The starting design was a 64-residue minibinder that laid two helices against a luciferase family protein from Pedobacter.

Target sequence: MLALVYDSLLKLHLIVFQPEKLNWFDELEEEISKWEGTTIQLHKFGGTQFNFQHKELGHLHSNGVLDILFNRKLKAELIADGRASEHHVFIKSGWVSFQIKAHADVKKALELMQLAYQRTHK

Starting binder: MKTPQQQRKAFIKELKQIQKMLLEDRRKNGATPELRMAIVLNALALQIAVIVDEIGTAIEKAAQ

The predicted pose of the binder on its target:
């Protein structure tokens, strides 16, 4: 419940004060939705969940944090390359985080999501 | 007559269906400014409806 309340406040803030970020997030979501086998739904903590064949690829929080699931080897490579950060909670998992701070970050987010998509596609 | 819990869950189900339709429209036809706003507002309404249902359920359970 607390996470969902927090995300609801983040959404209100986006609508009132940061509508340009809504465009960035919508662009990301629309593009991913076109990939074969993907679906999008409301995440249990708020924000947007991306699935491939009913398995979670990642989720986007309303503050612009994109959490993406990889295997541990690829996670380590992405962190070492500076392309993503370690997840603040699930440190022993394949989860990484990427912050969308600018419109240009949408392309980088898509590249990371494409990489996750390709790995689960196999 | 539906119970309050049944009414809250029915409303959540309707909002989920609306969200699904809006997201499908975006996937098929692309986003317009109006559709983007509808998607975020319906998502917010759905989140609030879930919060209200969780609070209502907790109150009803405590009253048993």
């Amino acid at each position: 419940m607390l996470a969902l309340v927090y995300d609801s406040l983040l959404k209100l803030h986006l609508i009132v004060f940061q509508p340009e970020k809504l465009n960035w997030f919508d662009e990301l979501e629309e593009e991913i939705s076109k990939w074969e086998g993907t679906t999008i739904q409301l995440h249990k903590f708020g924000g947007t969940q991306f699935n491939f064949q009913h398995k979670e690829l990642g989720h986007l929080h309303s503050n612009g944090v994109l959490d993406i699931l990889f295997n541990r080897k690829l996670k380590a490579e992405l962190i070492a390359d500076g392309r993503a950060s370690e997840h603040h909670v699930f440190i022993k998992s394949g989860w990484v985080s990427f912050q969308i701070k600018a419109h240009a970050d949408v392309k980088k987010a898509l590249e990371l999501m494409q990489l996750a998509y390709q790995r689960t596609h196999k | 007559m539906k119970t309050p819990q049944q009414q809250r869950k029915a409303f959540i189900k309707e909002l989920k269906q609306i969200q699904k339709m809006l997201l499908e429209d975006r996937r098929k036809n692309g986003a317009t400014p109006e559709l983007r706003m509808a998607i975020v507002l319906n998502a917010l309404a759905l989140q609030i409806a879930v919060i209200v249902d969780e609070i209502g359920t907790a109150i009803e359970k405590a009253a048993q």

The binder's first helix paired R26 with target D26 and E29, part of an acidic helix face. Its second helix ran along the target's N-terminal helix, making mostly hydrophobic contacts around a hydrogen-bonding Q47. All structures and binding outcomes here came from computer models of the complex, and none was measured.

## Mutant 1: L23F+A31R

Binder L23 rested on target I40, while A31, in the loop, grazed target D26 and E30. This mutant was a better predicted binder and became the incumbent. F23 kept I40, and R31 lay across target D26, E27 and E30, salt-bridging E30 and hydrogen-bonding to N23. A positive charge probably suited that acidic patch, though the substitutions were not tested separately.

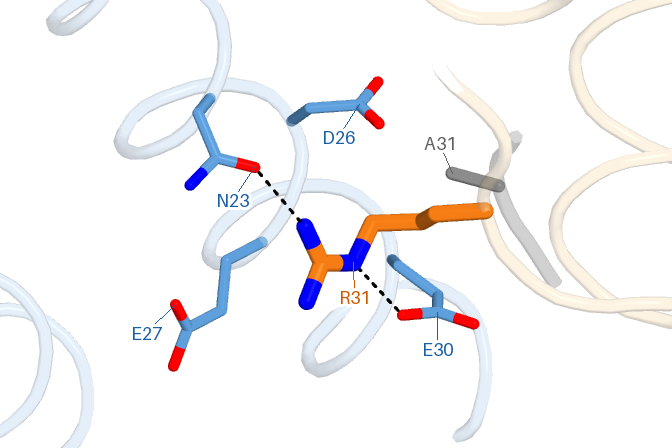
A31R beside target N23, D26, E27 and E30, with the old side chain gray, the new one orange and target residues blue. The close-ups each come from a single predicted structure, whose polar contacts are dashed; only those that persist from model to model count as bonds in the text.

## Mutant 2: R36H+L41A

Binder R36 touched target L22 and D26 and hydrogen-bonded to N23; L41 only brushed target I15. Computed binding went down sharply. No reliable pose emerged, but histidine plausibly lacked the reach and charge of arginine.

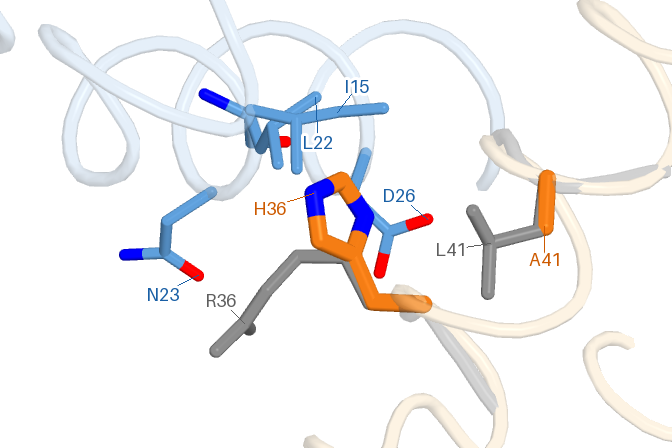
R36H+L41A overlaid on the incumbent's pose, near target I15, L22, N23 and D26.

## Mutant 3: R27E+V40L

Binder R27 leaned on target S33, and V40 on target I15 and L22. The pair scored far below the incumbent. L40 contacted target K11, I15 and L22, but E27 had no stable partner, and binder F23 and R26 lost contacts. Negative charge near the acidic face may have loosened the first helix.

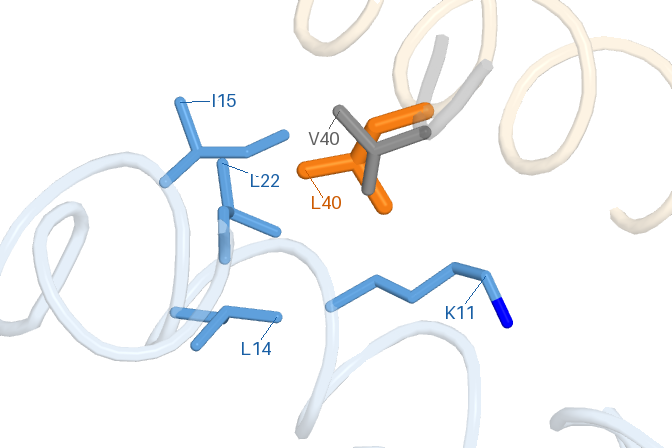
V40L among target K11, L14, I15 and L22.

## Mutant 4: Q19Y+K20Q

Binder Q19 skimmed target Q41 and L42, and K20 had no lasting contact. Computed binding went up, and both substitutions were carried forward. Y19 lay along target I40, Q41 and L42 and hydrogen-bonded to the Q41 backbone, while Q20 bonded to the I40 backbone. Together they seemed to fasten the first helix to this strand.

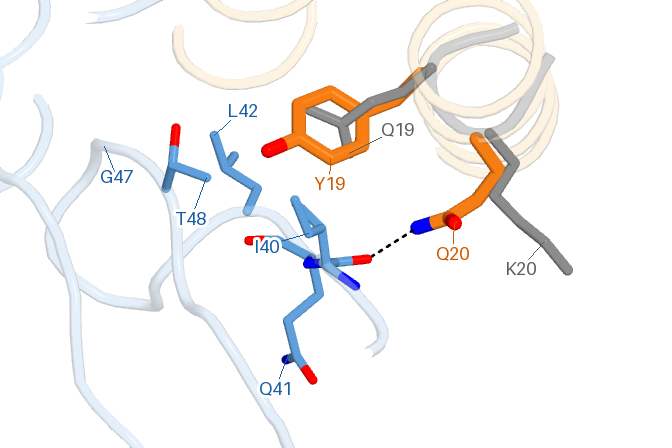
Q19Y+K20Q by target I40, Q41 and L42.

## Mutant 5: A43N+V50I

Binder A43 lightly touched target K11 and L42, and V50 sat against target L4. The result was a poorer predicted binder. N43 pressed on K11 and I50 kept L4, so the contacts offered no clear explanation.

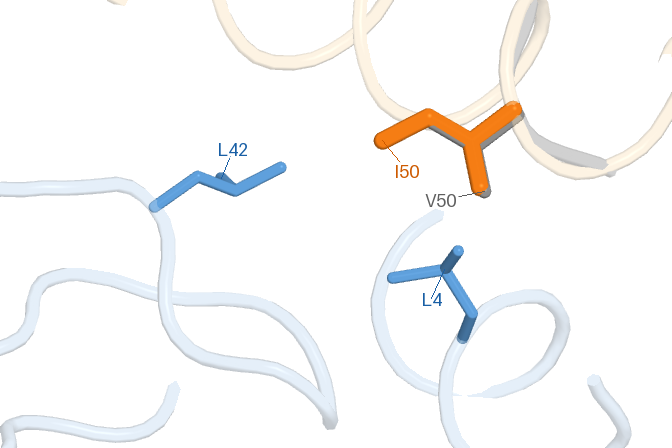
V50I near target L4 and L42.

## Mutant 6: R31M+L46W

In the incumbent, R31 salt-bridged target D26 and E30, and L46 met target L42. This mutant scored far below it. M31 retained only D26, W46 stayed on L42, and binder Y19 lost its hydrogen bond. Losing the charge was a likely cause, though tryptophan's bulk may have contributed.

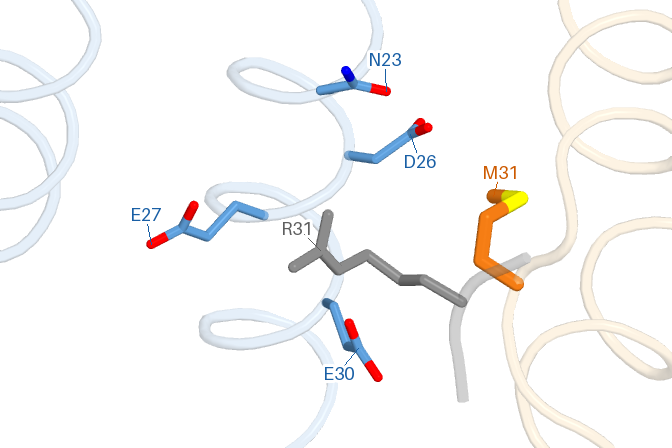
R31M facing target N23, D26, E27 and E30.

## Mutant 7: R36Q+M37I

Binder R36 engaged target L22, N23 and D26, and M37 covered target I15. Computed binding fell steeply, and the complex could not be modelled with confidence. This second loss involving R36 suggested that a shorter, neutral polar group could not replace it.

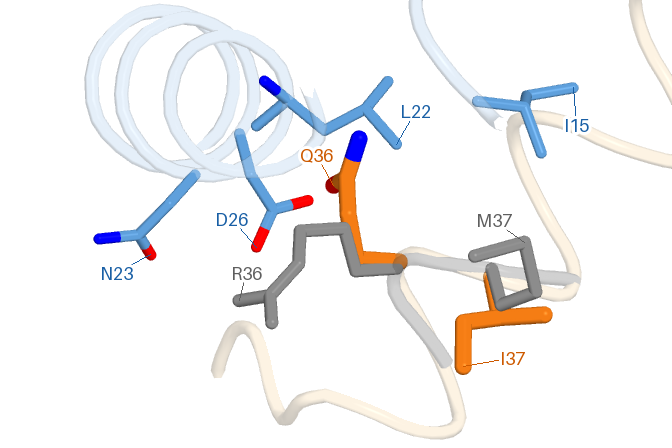
R36Q+M37I placed on the incumbent's pose, with target I15, L22, N23 and D26.

## Mutant 8: R26M+L41M

Binder R26 formed salt bridges with target D26 and E29, while L41 hardly reached target I15. The mutant was a much poorer predicted binder. M26 still touched target E29 and E30 but could not form salt bridges, and M41 remained peripheral. Packing alone apparently did not make up for charge.

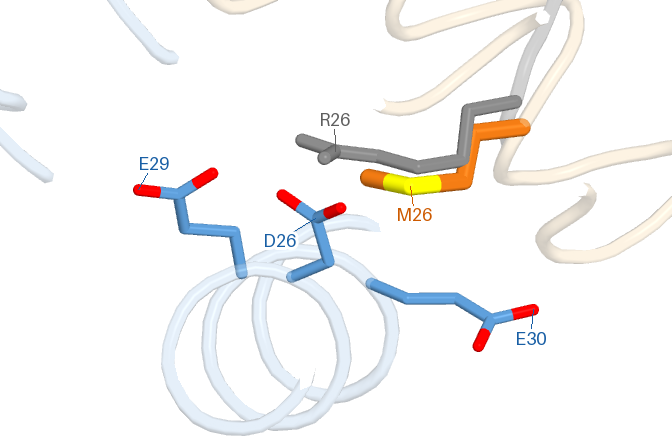
R26M opposite target D26, E29 and E30.

## Mutant 9: R26L+I39V

The same salt-bridging R26 was replaced along with binder I39, which grazed target D26. This combination scored far below the incumbent. It gave no dependable pose, but the outcome again fitted a need for positive charge at binder position 26.

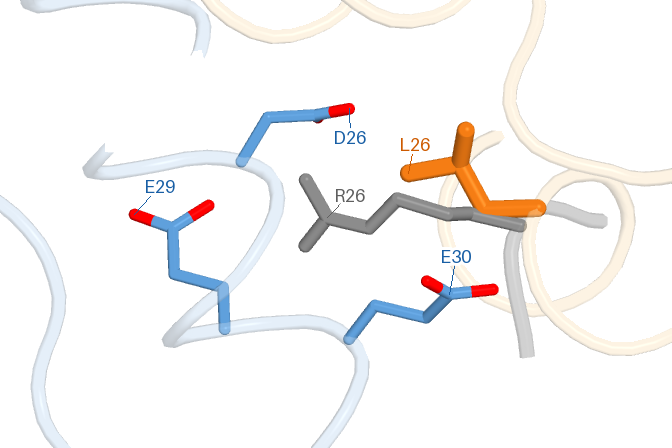
R26L superimposed on the incumbent's pose, beside target D26, E29 and E30.

## Mutant 10: K2R+M37Q+A43N

Binder K2 had no regular partner, M37 lay on target I15, and A43 brushed target K11 and L42. Computed binding went down. Neither R2 nor Q37 held a contact, and as N43 settled against K11, binder Q47 stopped packing there. Either the lost hydrophobic contact or crowding around K11 could have been responsible.

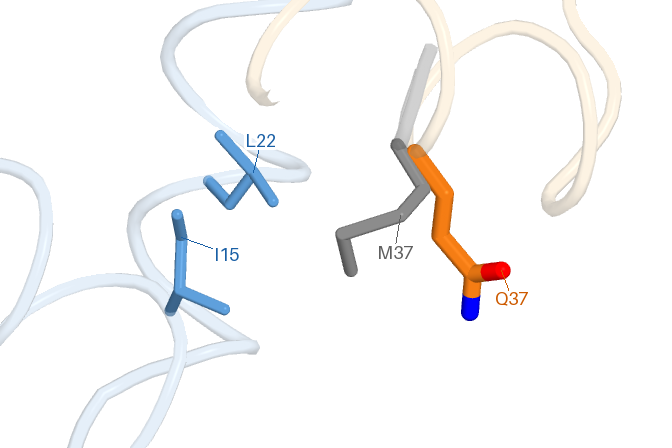
M37Q near target I15 and L22.

## Mutant 11: Y19N+R36I+I55L

Binder Y19 held the target strand around Q41, R36 bonded to target N23, and I55 touched target M1. This was a far poorer predicted binder, with no trustworthy pose. It resembled the earlier R36 replacements, although removing the tyrosine ring could also have hurt.

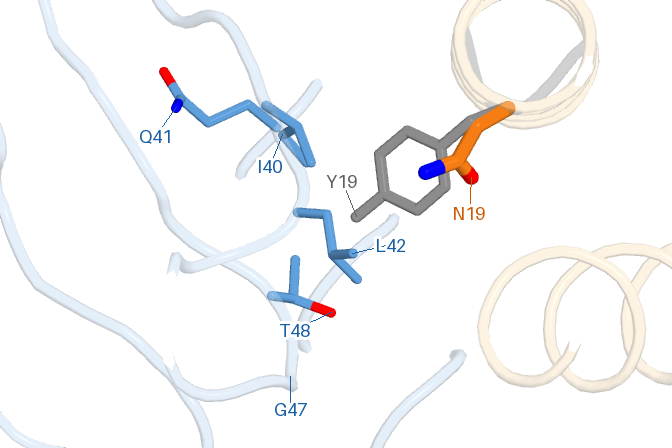
Y19N overlaid on the incumbent's pose, by target I40, Q41 and L42.

## Mutant 12: F11A+K16E+A43N

Binder F11 and K16 made no consistent contact, and A43 sat at the edge of target K11 and L42. The mutant scored below the incumbent. N43 again met K11, which binder V40 lost, and binder F23 shifted toward target S33. All three mutants carrying A43N had fared worse, hinting that alanine fitted better.

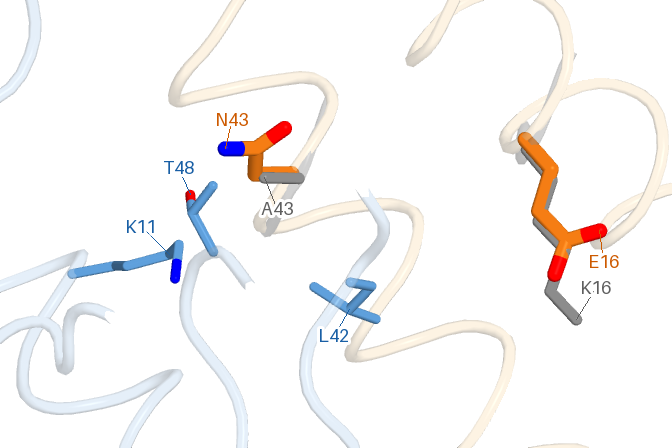
A43N and K16E with target K11, L42 and T48.

## Mutant 13: F11A+F23L+V50I

Binder F11 had no stable contact, F23 touched target E29, I40 and T48, and V50 met target L4. Computed binding rose, making this the new incumbent. The restored L23 touched only I40, and I50 stayed on L4. Binder R31 gained a hydrogen bond to the target N23 backbone, while Y19 lost its bond to target Q41 and its contact with I40. These mixed changes did not explain the gain, but they suggested that F23 had been dispensable.

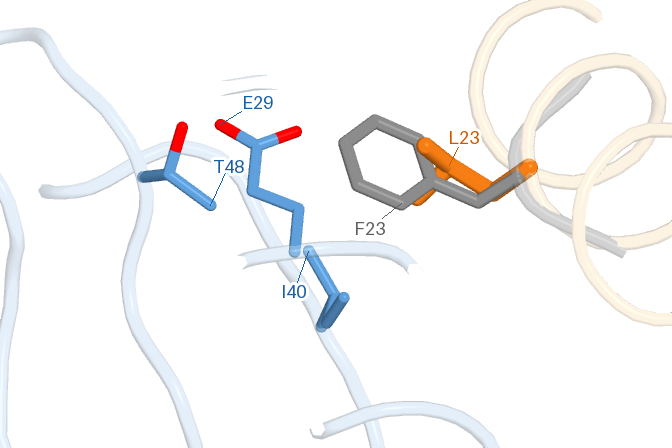
F23L beside target E29, I40 and T48.

## Mutant 14: Q20M+V40F

Binder Q20 bonded to the backbone of target I40, and V40 contacted target K11, I15 and L22. The mutant scored about level with the incumbent and was not kept. M20 gave up the hydrogen bond, while F40 kept valine's partners. Position 40 seemed to have room for a ring, though opposing effects might have cancelled.

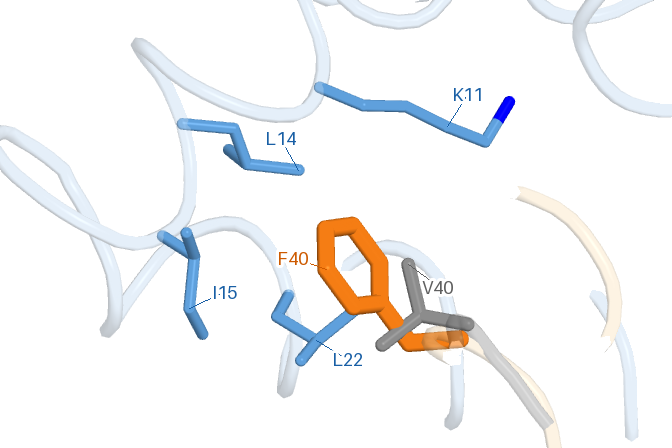
V40F among target K11, L14, I15 and L22.

## Mutant 15: R31Y+V40F

Binder R31 spanned target N23, D26, E27 and E30, and V40 sat against target K11, I15 and L22. Computed binding dropped sharply. Y31 kept only D26, whereas F40 preserved its contacts. Since V40F had just appeared tolerable, arginine's lost salt bridges and hydrogen bonds were the likelier cause.

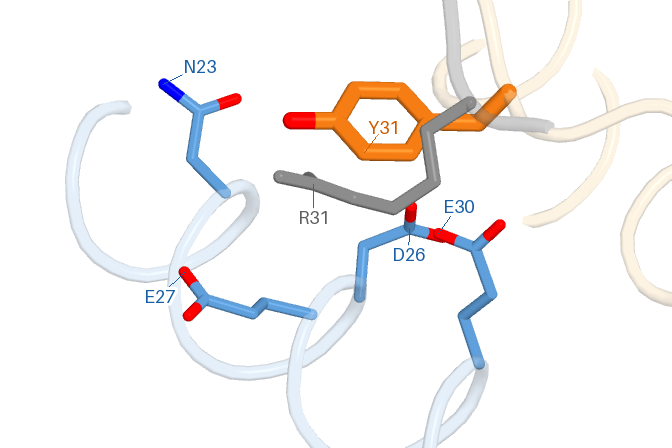
R31Y facing target N23, D26, E27 and E30.

## Mutant 16: R31L+Q47H

Binder R31 lay on the acidic patch, and Q47 hydrogen-bonded to target D7, S8, K11 and the G47 backbone. The pair made a much poorer predicted binder. L31 touched only target D26, and H47 stayed in place but bonded only to S8. Both polar networks had thinned, so either could have driven the loss.

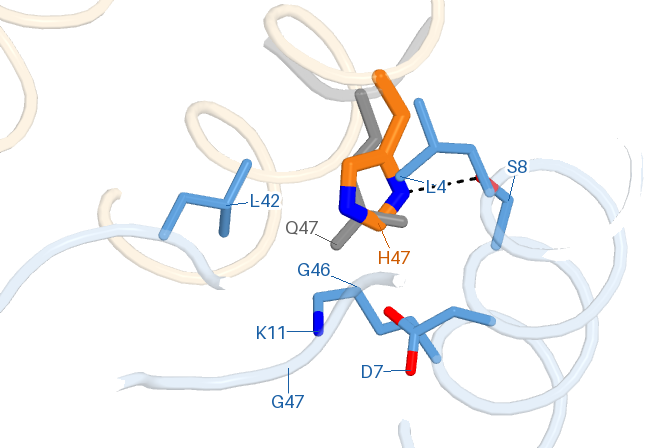
Q47H amid target L4, D7, S8, K11, L42 and G47.

## Mutant 17: G30R+R31D

Binder G30 skimmed target E30, next to R31 and its salt bridges with target D26 and E30. This mutant scored far below the incumbent. D31 put a negative charge close to both carboxylates, probably repelling them. R30 found no stable partner, so an arginine one position earlier appeared to be no substitute.

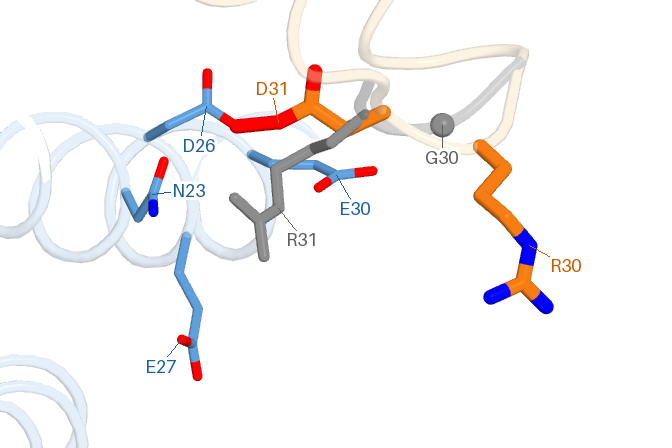
G30R+R31D near target N23, D26, E27 and E30.

## Mutant 18: L44E+E54V

Binder L44 rested on target S8, K11 and L12, and E54 just reached target M1. Computed binding was essentially unchanged, and the incumbent stayed. E44 kept S8 and K11 but lost L12, while V54 took over the M1 contact from binder I51 and I55. Gains and losses may have balanced.

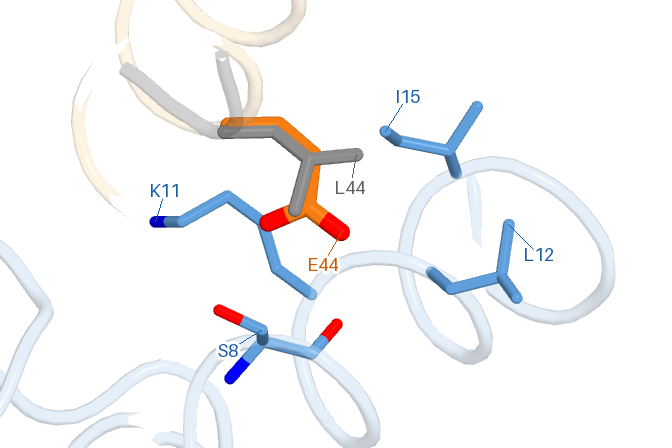
L44E beside target S8, K11, L12 and I15.

## The final design

Mutant 13 was the best overall and a far better predicted binder than the start. It carried F11A+Q19Y+K20Q+A31R+V50I, with position 23 back to leucine.

Final binder: MKTPQQQRKAAIKELKQIYQMLLEDRRKNGRTPELRMAIVLNALALQIAIIVDEIGTAIEKAAQ

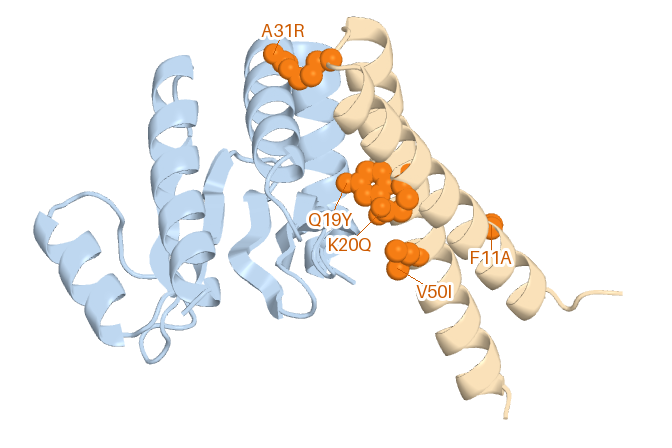
The final complex, with the target pale blue, the binder pale orange and side chains that differ from the start as orange spheres.

Above all, the predictions favored long, positive side chains against the target helix running from N23 to E30. Binder R26 and R31 supplied salt bridges, and R31 and R36 hydrogen-bonded to target N23. Every mutant replacing one of these arginines was a far poorer predicted binder, although each carried other substitutions too.

Along the target's I40 to L42 strand, the favored design used binder Y19, Q20, L23 and L46, combining aromatic and aliphatic packing with a backbone hydrogen bond. Against the target's N-terminal helix, it kept hydrophobic side chains at binder positions 37, 40, 50 and 51, with Q47 providing the polar network. Positions 20, 40, 44 and 54 showed some latitude in the pairs tried.

The predictions disfavored designs with acidic residues at binder positions 27 or 31, asparagine in place of the small A43, glutamine at 37 or histidine at 47, and, most consistently, a neutral replacement for arginine at 26, 31 or 36.